Design review of a minibinder against a Pseudomonas DUF3757 protein

The target was a DUF3757 domain-containing protein from Pseudomonas.

Target sequence: MRKGSIGLVSAISLILSFSASAGPSWISLDETKDGLKWEAKPGSFEFSTNRNKVSVAVIAGRVVNSKTSDIALYKWYVSAADCSKKMGKLVSLGVDGEYQFDNDFMYGSGSVASSVAEFICAVADNNIKKAEGKSL

Starting binder sequence: QEEEEEEEEFRSLAEEFRRAVRASGSPRARSLLASFRSFLEFREELPGLAYEFLVRFLRRLLRKARAA

Co-folded model of the target and the binder:
């Protein structure tokens, strides 16, 4: 009866663990008092046009009910004009692109829709500036 | 000029936010801190986000941390 080897590999797992936990899956933008958490997906921003040929800024999002753990997936958009006016509609589409609902927003109002729209428009402005800097 | 002033305000608010989270110690306040850290990691990929937006975002978090 020969005893096997004793604990020699603890160091290997530490190195790999540091690399695996670097980035966030979702960014929390706001939460209602009843626990609905509105979150955006990193890297999902895009410019597009809607069916009326209006320029829009789009991001993938979700709403998480913290009480039930239910999750609803959306694409959210704000028109370029509404970003410029700092007020208008935050439009929620299903993942298939079908209209679901919209909410009025106004910068500074403190509503969840305003928090989401302000984020979308801030990312849009950043991406416009980045594109202009690359037009050498 | 305004961008430089807003950057200073953001740093001041971030310090105040960290203090509010430590003072509360609640699970809610810790969750808000985790959300802020995740946002900062994301922001590294968008360094041109205007400080005006960042200040408003952080003021919302601070209000929630003080209520927690």
């Amino acid at each position: 009866m020969r005893k096997g080897s004793i604990g020699l590999v603890s160091a290997i797992s530490l190195i790999l663990s540091f690399s695996a936990s670097a980035g966030p899956s979702w960014i929390s933008l706001d939460e209602t008092k009843d626990g609905l958490k509105w979150e955006a997906k990193p890297g999902s921003f895009e410019f597009s046009t809607n069916r009326n040929k209006v320029s829009v800024a789009v991001i993938a999002g979700r709403v998480v009910n913290s009480k039930t753990s239910d999750i609803a997936l959306y694409k959210w958009y704000v028109s370029a004009a509404d970003c410029s006016k700092k007020m208008g509609k935050l439009v929620s589409l299903g993942v298939d692109g079908e209209y679901q609902f919209d909410n009025d927003f106004m910068y500074g109002s403190g509503s969840v829709a305003s928090s989401v729209a302000e984020f979308i428009c801030a990312v849009a402005d950043n991406n416009i500036k980045k594109a202009e800097g690359k037009s050498l | 000029q305004e961008e430089e002033e807003e950057e200073e305000e953001f740093r001041s608010l971030a310090e105040e936010f960290r203090r509010a989270v430590r003072a509360s110690g609640s699970p809610r306040a810790r969750s808000l801190l985790a959300s802020f850290r995740s946002f900062l990691e994301f922001r590294e990929e968008l360094p041109g986000l205007a400080y005006e937006f960042l200040v408003r975002f952080l003021r919302r978090l601070l209000r929630k941390a003080r209520a927690a």

All structures and outcomes described here are computed predictions, and none was verified by measurement.

The first variant, p.Phe53Tyr, ranked far higher than the starting design and was carried forward. In the binder's third helix, both rings lay against the target's helical residues Glu118, Phe119 and Ala122. Tyrosine's hydroxyl may suit a patch that is partly polar, but the unchanged contacts did not explain the gain.

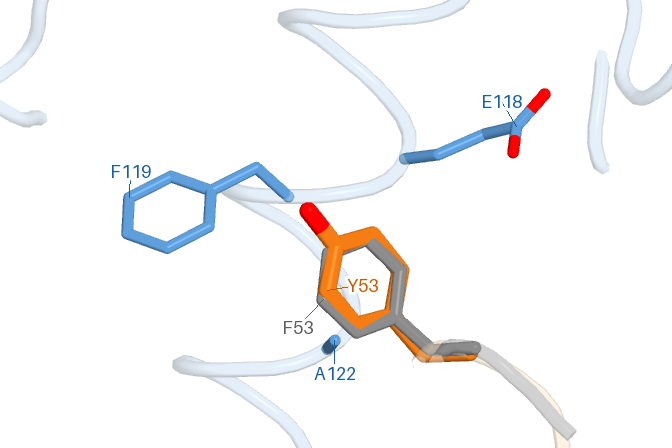
The p.Phe53Tyr substitution beside target Glu118, Phe119 and Ala122, with the old side chain gray, the new one orange and target residues blue. In every panel, a dashed line is a polar contact in that particular model; the text follows the consensus of the predictions, so the two can differ.

With p.Arg60Phe, also in the third helix, the design ranked far lower than the best design so far. The arginine had hydrogen-bonded to and rested against target Ser115, and formed a salt bridge with Glu118. Phenylalanine can supply neither polar interaction, which probably explains why the variant could not be placed reliably on the target.

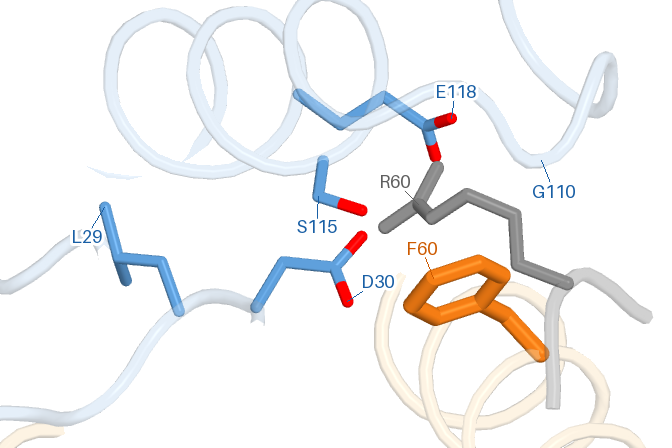
The p.Arg60Phe substitution with target Asp30, Ser115 and Glu118.

One turn along, p.Lys64Glu is expected to give a much weaker binder. The lysine had paired with target Asp30 and hydrogen-bonded to the backbone of Glu31. No dependable binding arrangement emerged for the glutamate, plausibly because it brought negative charge to an already acidic strand.

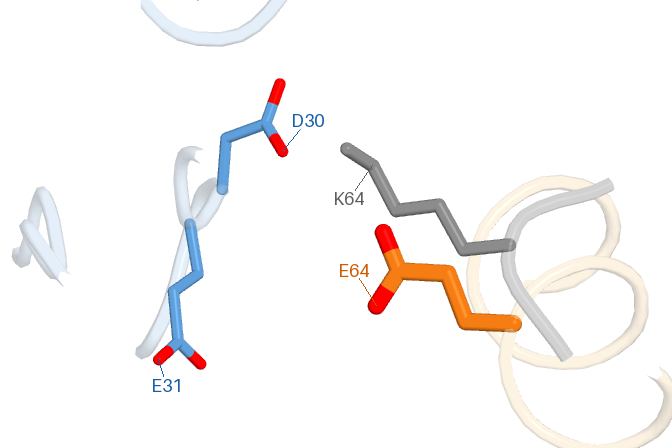
The p.Lys64Glu substitution with target Asp30 and Glu31.

The neighbouring p.Arg63Thr left the ranking essentially unchanged and was not kept. Neither side chain held a lasting contact with the target, suggesting that the basic residues of this helix mattered where they had specific partners.

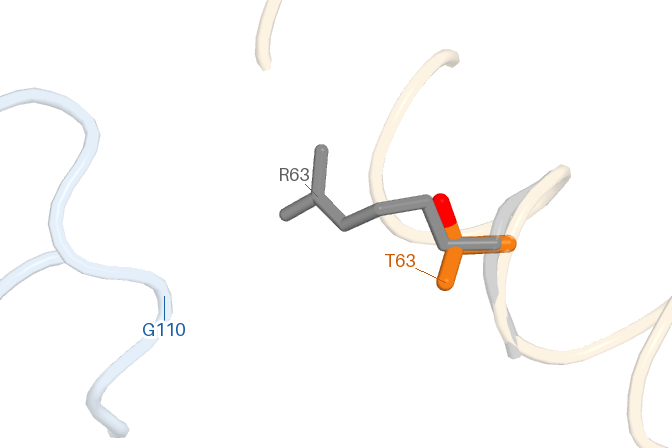
The p.Arg63Thr substitution with target Gly110.

The variant p.Ser31Lys/p.Gly48Asn/p.Arg60Thr/p.Lys64His ranked far lower, and its position on the target was uncertain. Binder Ser31, in the second helix, had only grazed target Glu31 and Lys37, as had the loop residue Gly48 at target Asn126. Removing both Arg60 and Lys64, with their salt bridges, was a likely cause, though the four effects could not be separated.

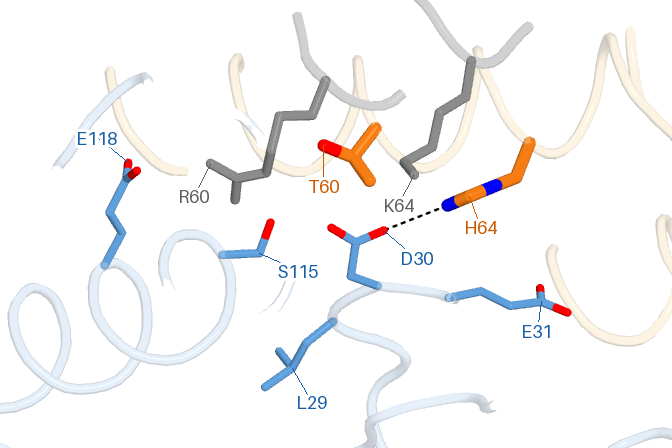
The p.Arg60Thr and p.Lys64His substitutions with target Asp30, Glu31, Ser115 and Glu118.

Much weaker binding was predicted for p.Ser31Arg/p.Ser35Leu/p.Leu49His/p.Tyr53Lys, which yielded no trustworthy complex. The two serines had made only glancing contacts with the target's strands, whereas binder Leu49 had covered target Ala122 and Val123, next to the patch under Tyr53. Histidine and lysine may have suited this largely nonpolar surface poorly, but no single substitution could be blamed.

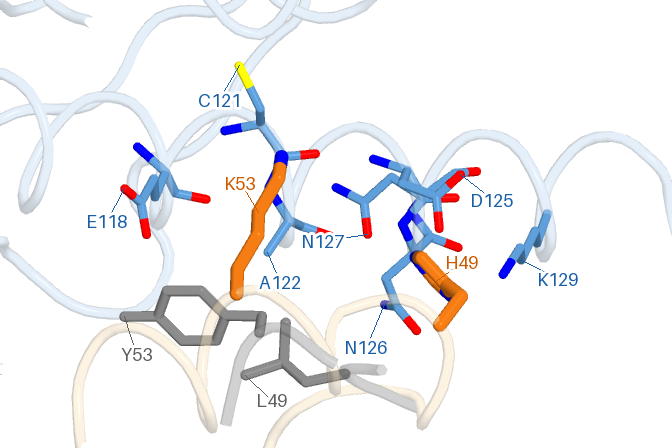
The p.Tyr53Lys and p.Leu49His substitutions, laid onto the earlier design's pose, with target Glu118, Ala122, Asp125 and Asn126.

In the binder's second helix, p.Phe42Tyr ranked far lower. The phenylalanine had nestled against target Ile27, Pro42 and Phe119. Tyrosine kept the first two contacts but lost Phe119, and binder Leu46 came away from target Asn126. The same chemical change that helped at position 53 was costly here, perhaps because this hydrophobic site had little room or no partner for a hydroxyl.

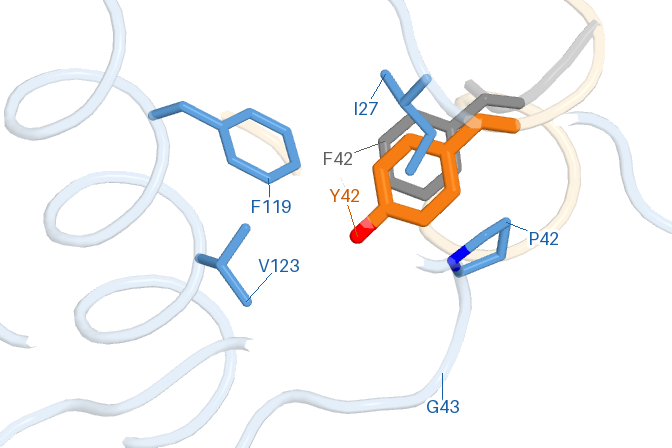
The p.Phe42Tyr substitution with target Ile27, Pro42 and Phe119.

The p.Arg28Tyr variant is expected to be a stronger binder, and it became the best design so far. This second-helix arginine had formed a salt bridge with target Glu31 in the starting design, but no longer held a steady contact. Tyrosine lay along target Glu31, Thr32 and Lys33 and hydrogen-bonded to the Glu31 backbone, while binder Leu32 and Ser35 also gained contacts with Glu31. This firmer hold on the strand apparently outweighed the contacts lost by binder Phe42 with target Phe119, and by Leu46 with Val123 and Asn126.

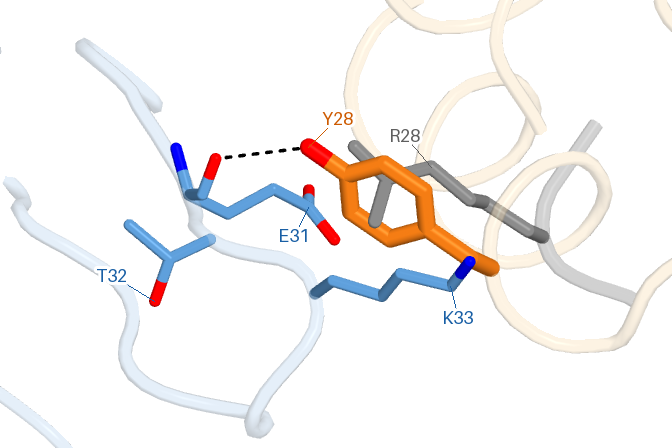
The p.Arg28Tyr substitution with target Glu31, Thr32 and Lys33.

In the loop after the second helix, p.Leu46Gln ranked higher and was retained. The leucine had by then settled against target Ile27 and Phe119, whereas glutamine hydrogen-bonded to Asn126. Binder Phe42 regained target Phe119, and the backbone of binder Gly48 bonded to Lys129. An amide seemed to suit the polar end of the target helix while leaving the hydrophobic site to Phe42.

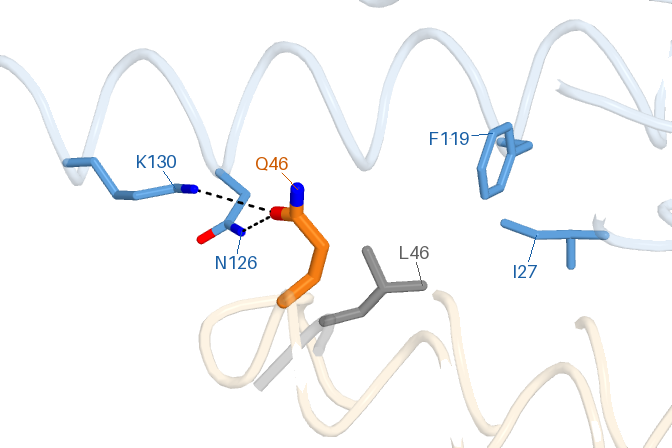
The p.Leu46Gln substitution with target Ile27, Phe119, Asn126 and Lys130.

The substitution p.Phe42Ile lowered the ranking sharply. Isoleucine still touched target Ile27 and Phe119 but gave up the ring's contacts with Pro24 and Pro42. New contacts from binder Glu45 to target Pro42 and Gly43, and from Gln46 to Val123, did not compensate. Together with the tyrosine result, this suggested that the site needed phenylalanine's broad, flat shape as well as its nonpolar character.

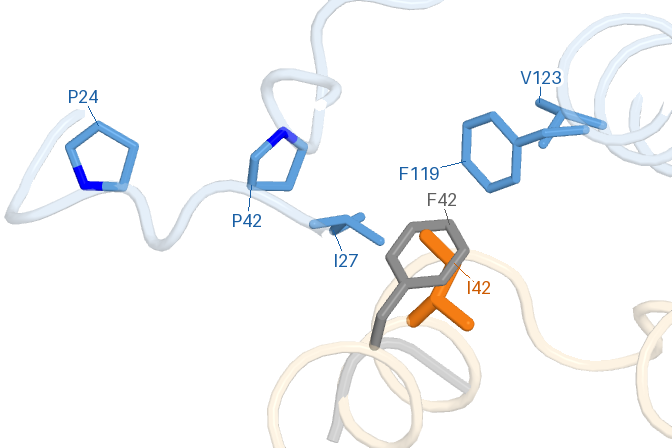
The p.Phe42Ile substitution with target Pro24, Ile27, Pro42 and Phe119.

At the binder's C-terminus, p.Ala68Asp ranked about level with the best design so far and was not adopted. Alanine had just brushed target Lys33, while aspartate lay against it and formed a salt bridge. An exposed charge pair at a mobile chain end may be worth little, since water competes for both partners.

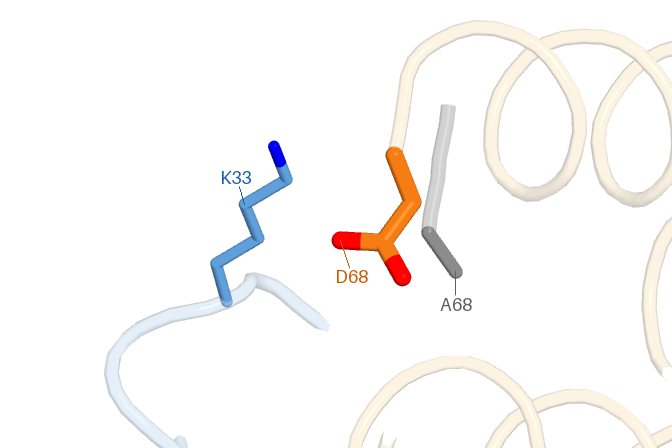
The p.Ala68Asp substitution with target Lys33.

A weaker binder is expected from p.Phe39Val, in the second helix. Phenylalanine had only skimmed target Ile27, and valine similarly skimmed Ile27 and Ser28. Binder Ser38 gained a hydrogen bond to the target's Ser28 backbone and Phe42 reached Val123, but Leu32 and Ser35 both lost their hold on target Glu31. The larger ring may have helped to position the helix.

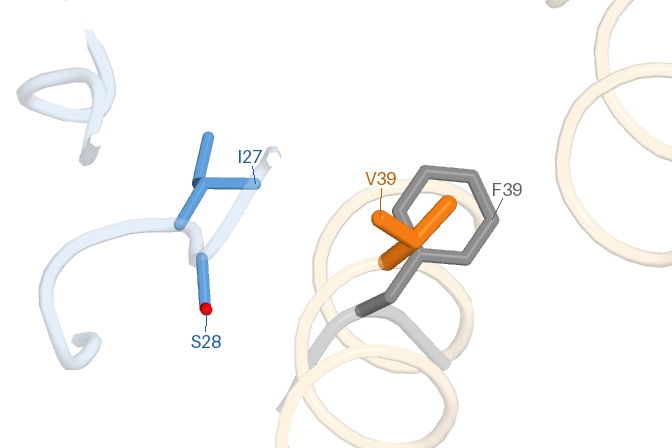
The p.Phe39Val substitution with target Ile27 and Ser28.

The p.Leu32Tyr variant ranked far lower. Binder Leu32 had rested on target Glu31, but tyrosine found no stable contact. Binder Tyr28 also lost its hydrogen bond and its packing against target Glu31 and Thr32, although Phe42 gained Val123. The bulkier ring probably disturbed the fit of its neighbour one turn away.

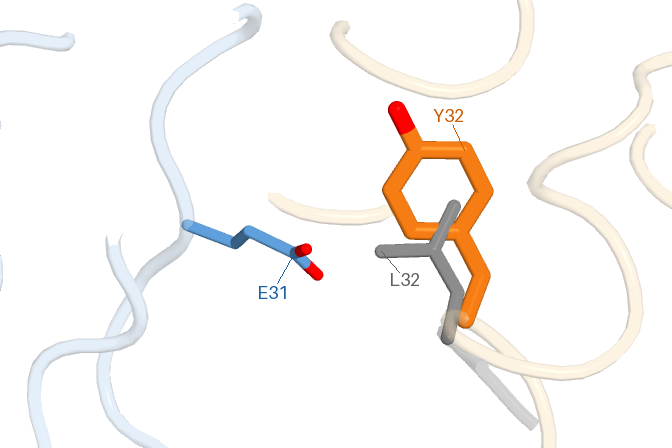
The p.Leu32Tyr substitution with target Glu31.

The combination p.Ser12Arg/p.Ser38Gln/p.Tyr51Pro/p.Leu58Ala ranked higher and became the best design so far. Position 12 in the first helix and positions 51 and 58 in the third had no persistent target contact before or after. At position 38, serine's faint contact with target Pro24 gave way to glutamine's equally faint ones with Trp26 and Ile27. The contacts did not account for the improvement, and no one substitution could be credited.

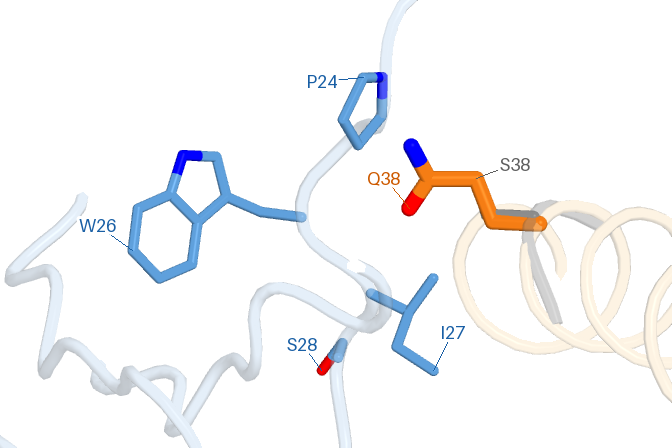
The p.Ser38Gln substitution with target Pro24, Trp26 and Ile27.

For p.Leu32Gly/p.Ser35Val/p.Pro47Glu/p.Gly48Pro, the prediction was a much weaker binder, with no reliable placement on the target. The first two substitutions removed side chains that had packed against and hydrogen-bonded to target Glu31. The others altered a binder loop that lightly touched target Asn126, Lys129, Ser135 and Leu136. Lost strand contacts or a reshaped loop could each have contributed.

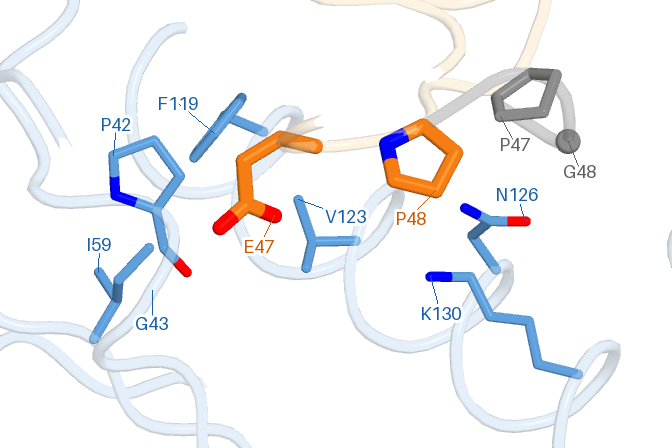
The p.Pro47Glu and p.Gly48Pro substitutions, laid onto the earlier design's pose, with target Val123, Asn126 and Lys130.

On its own, p.Leu32Ser ranked far lower. Serine did not maintain leucine's contact with target Glu31. Binder Tyr28 also lost target Thr32, Ser35 lost its hydrogen bond to Glu31, and the Ala67 backbone lost its bond to Lys33. Since both a larger and a smaller residue did poorly, leucine's medium-sized nonpolar side chain appeared to support the surrounding contacts.

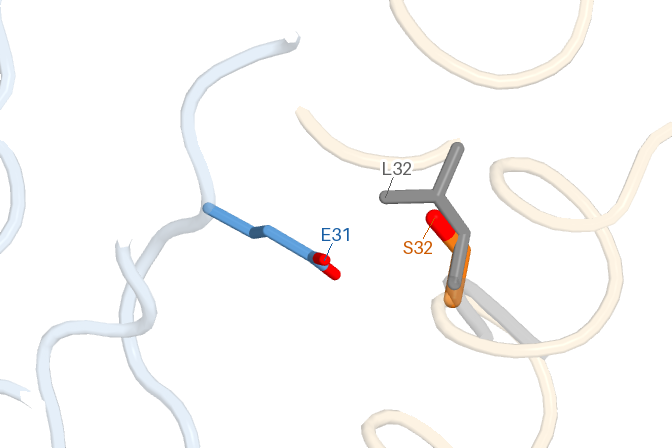
The p.Leu32Ser substitution with target Glu31.

The design carrying p.Lys64Tyr is expected to be a far weaker binder. Tyrosine lay against target Asp30 and hydrogen-bonded to it, and binder Phe42 gained target Val123, but lysine's salt bridge and its bond to the Glu31 backbone were gone. As the glutamate variant had also suggested, this position seemed to need positive charge.

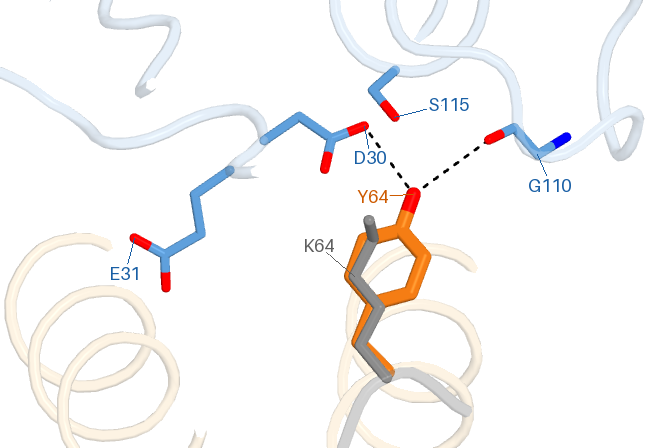
The p.Lys64Tyr substitution with target Asp30 and Glu31.

The best design overall carried p.Ser12Arg/p.Arg28Tyr/p.Ser38Gln/p.Leu46Gln/p.Tyr51Pro/p.Phe53Tyr/p.Leu58Ala. It ranked far higher than the starting design, and its interface was predicted with confidence.

Final binder sequence: QEEEEEEEEFRRLAEEFRRAVRASGSPYARSLLASFRQFLEFREEQPGLAPEYLVRFARRLLRKARAA

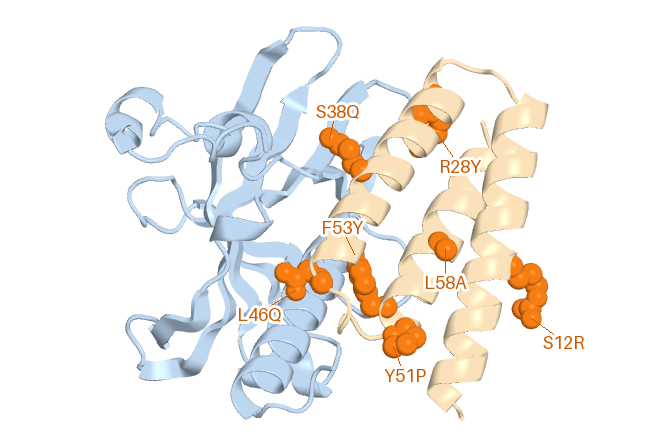
The whole final complex, with the target pale blue, the binder pale orange and the side chains that differ from the start as orange spheres.

The predictions favored a binder that gripped both the target's helix and its acidic strand. The hydrophobic contacts came from binder Phe42 against target Ile27, Pro42 and Phe119, Leu49 against Ala122 and Val123, and Tyr53 against Glu118, Phe119 and Ala122. At the polar edge, Gln46 was preferred to leucine, and in the final design it hydrogen-bonded to target Asn126 and Lys130.

Positive charge was favored where it had an acidic partner: binder Arg60 at target Glu118 and Ser115, and Lys64 at Asp30 and the Glu31 backbone. Arg56 also paired with target Glu118, though it was never varied. Along the strand, the predictions favored binder Tyr28 lying over target Glu31 to Lys33, with Leu32 beside it, while binder Ser31 and Ser35 added hydrogen bonds to target Glu31.

The predictions argued against removing the charge at binder positions 60 and 64, adding a hydroxyl or dropping the ring at 42, making 32 larger or smaller, and shrinking 39. Replacing the unpaired Arg63 or adding a salt bridge at the C-terminus made little predicted difference.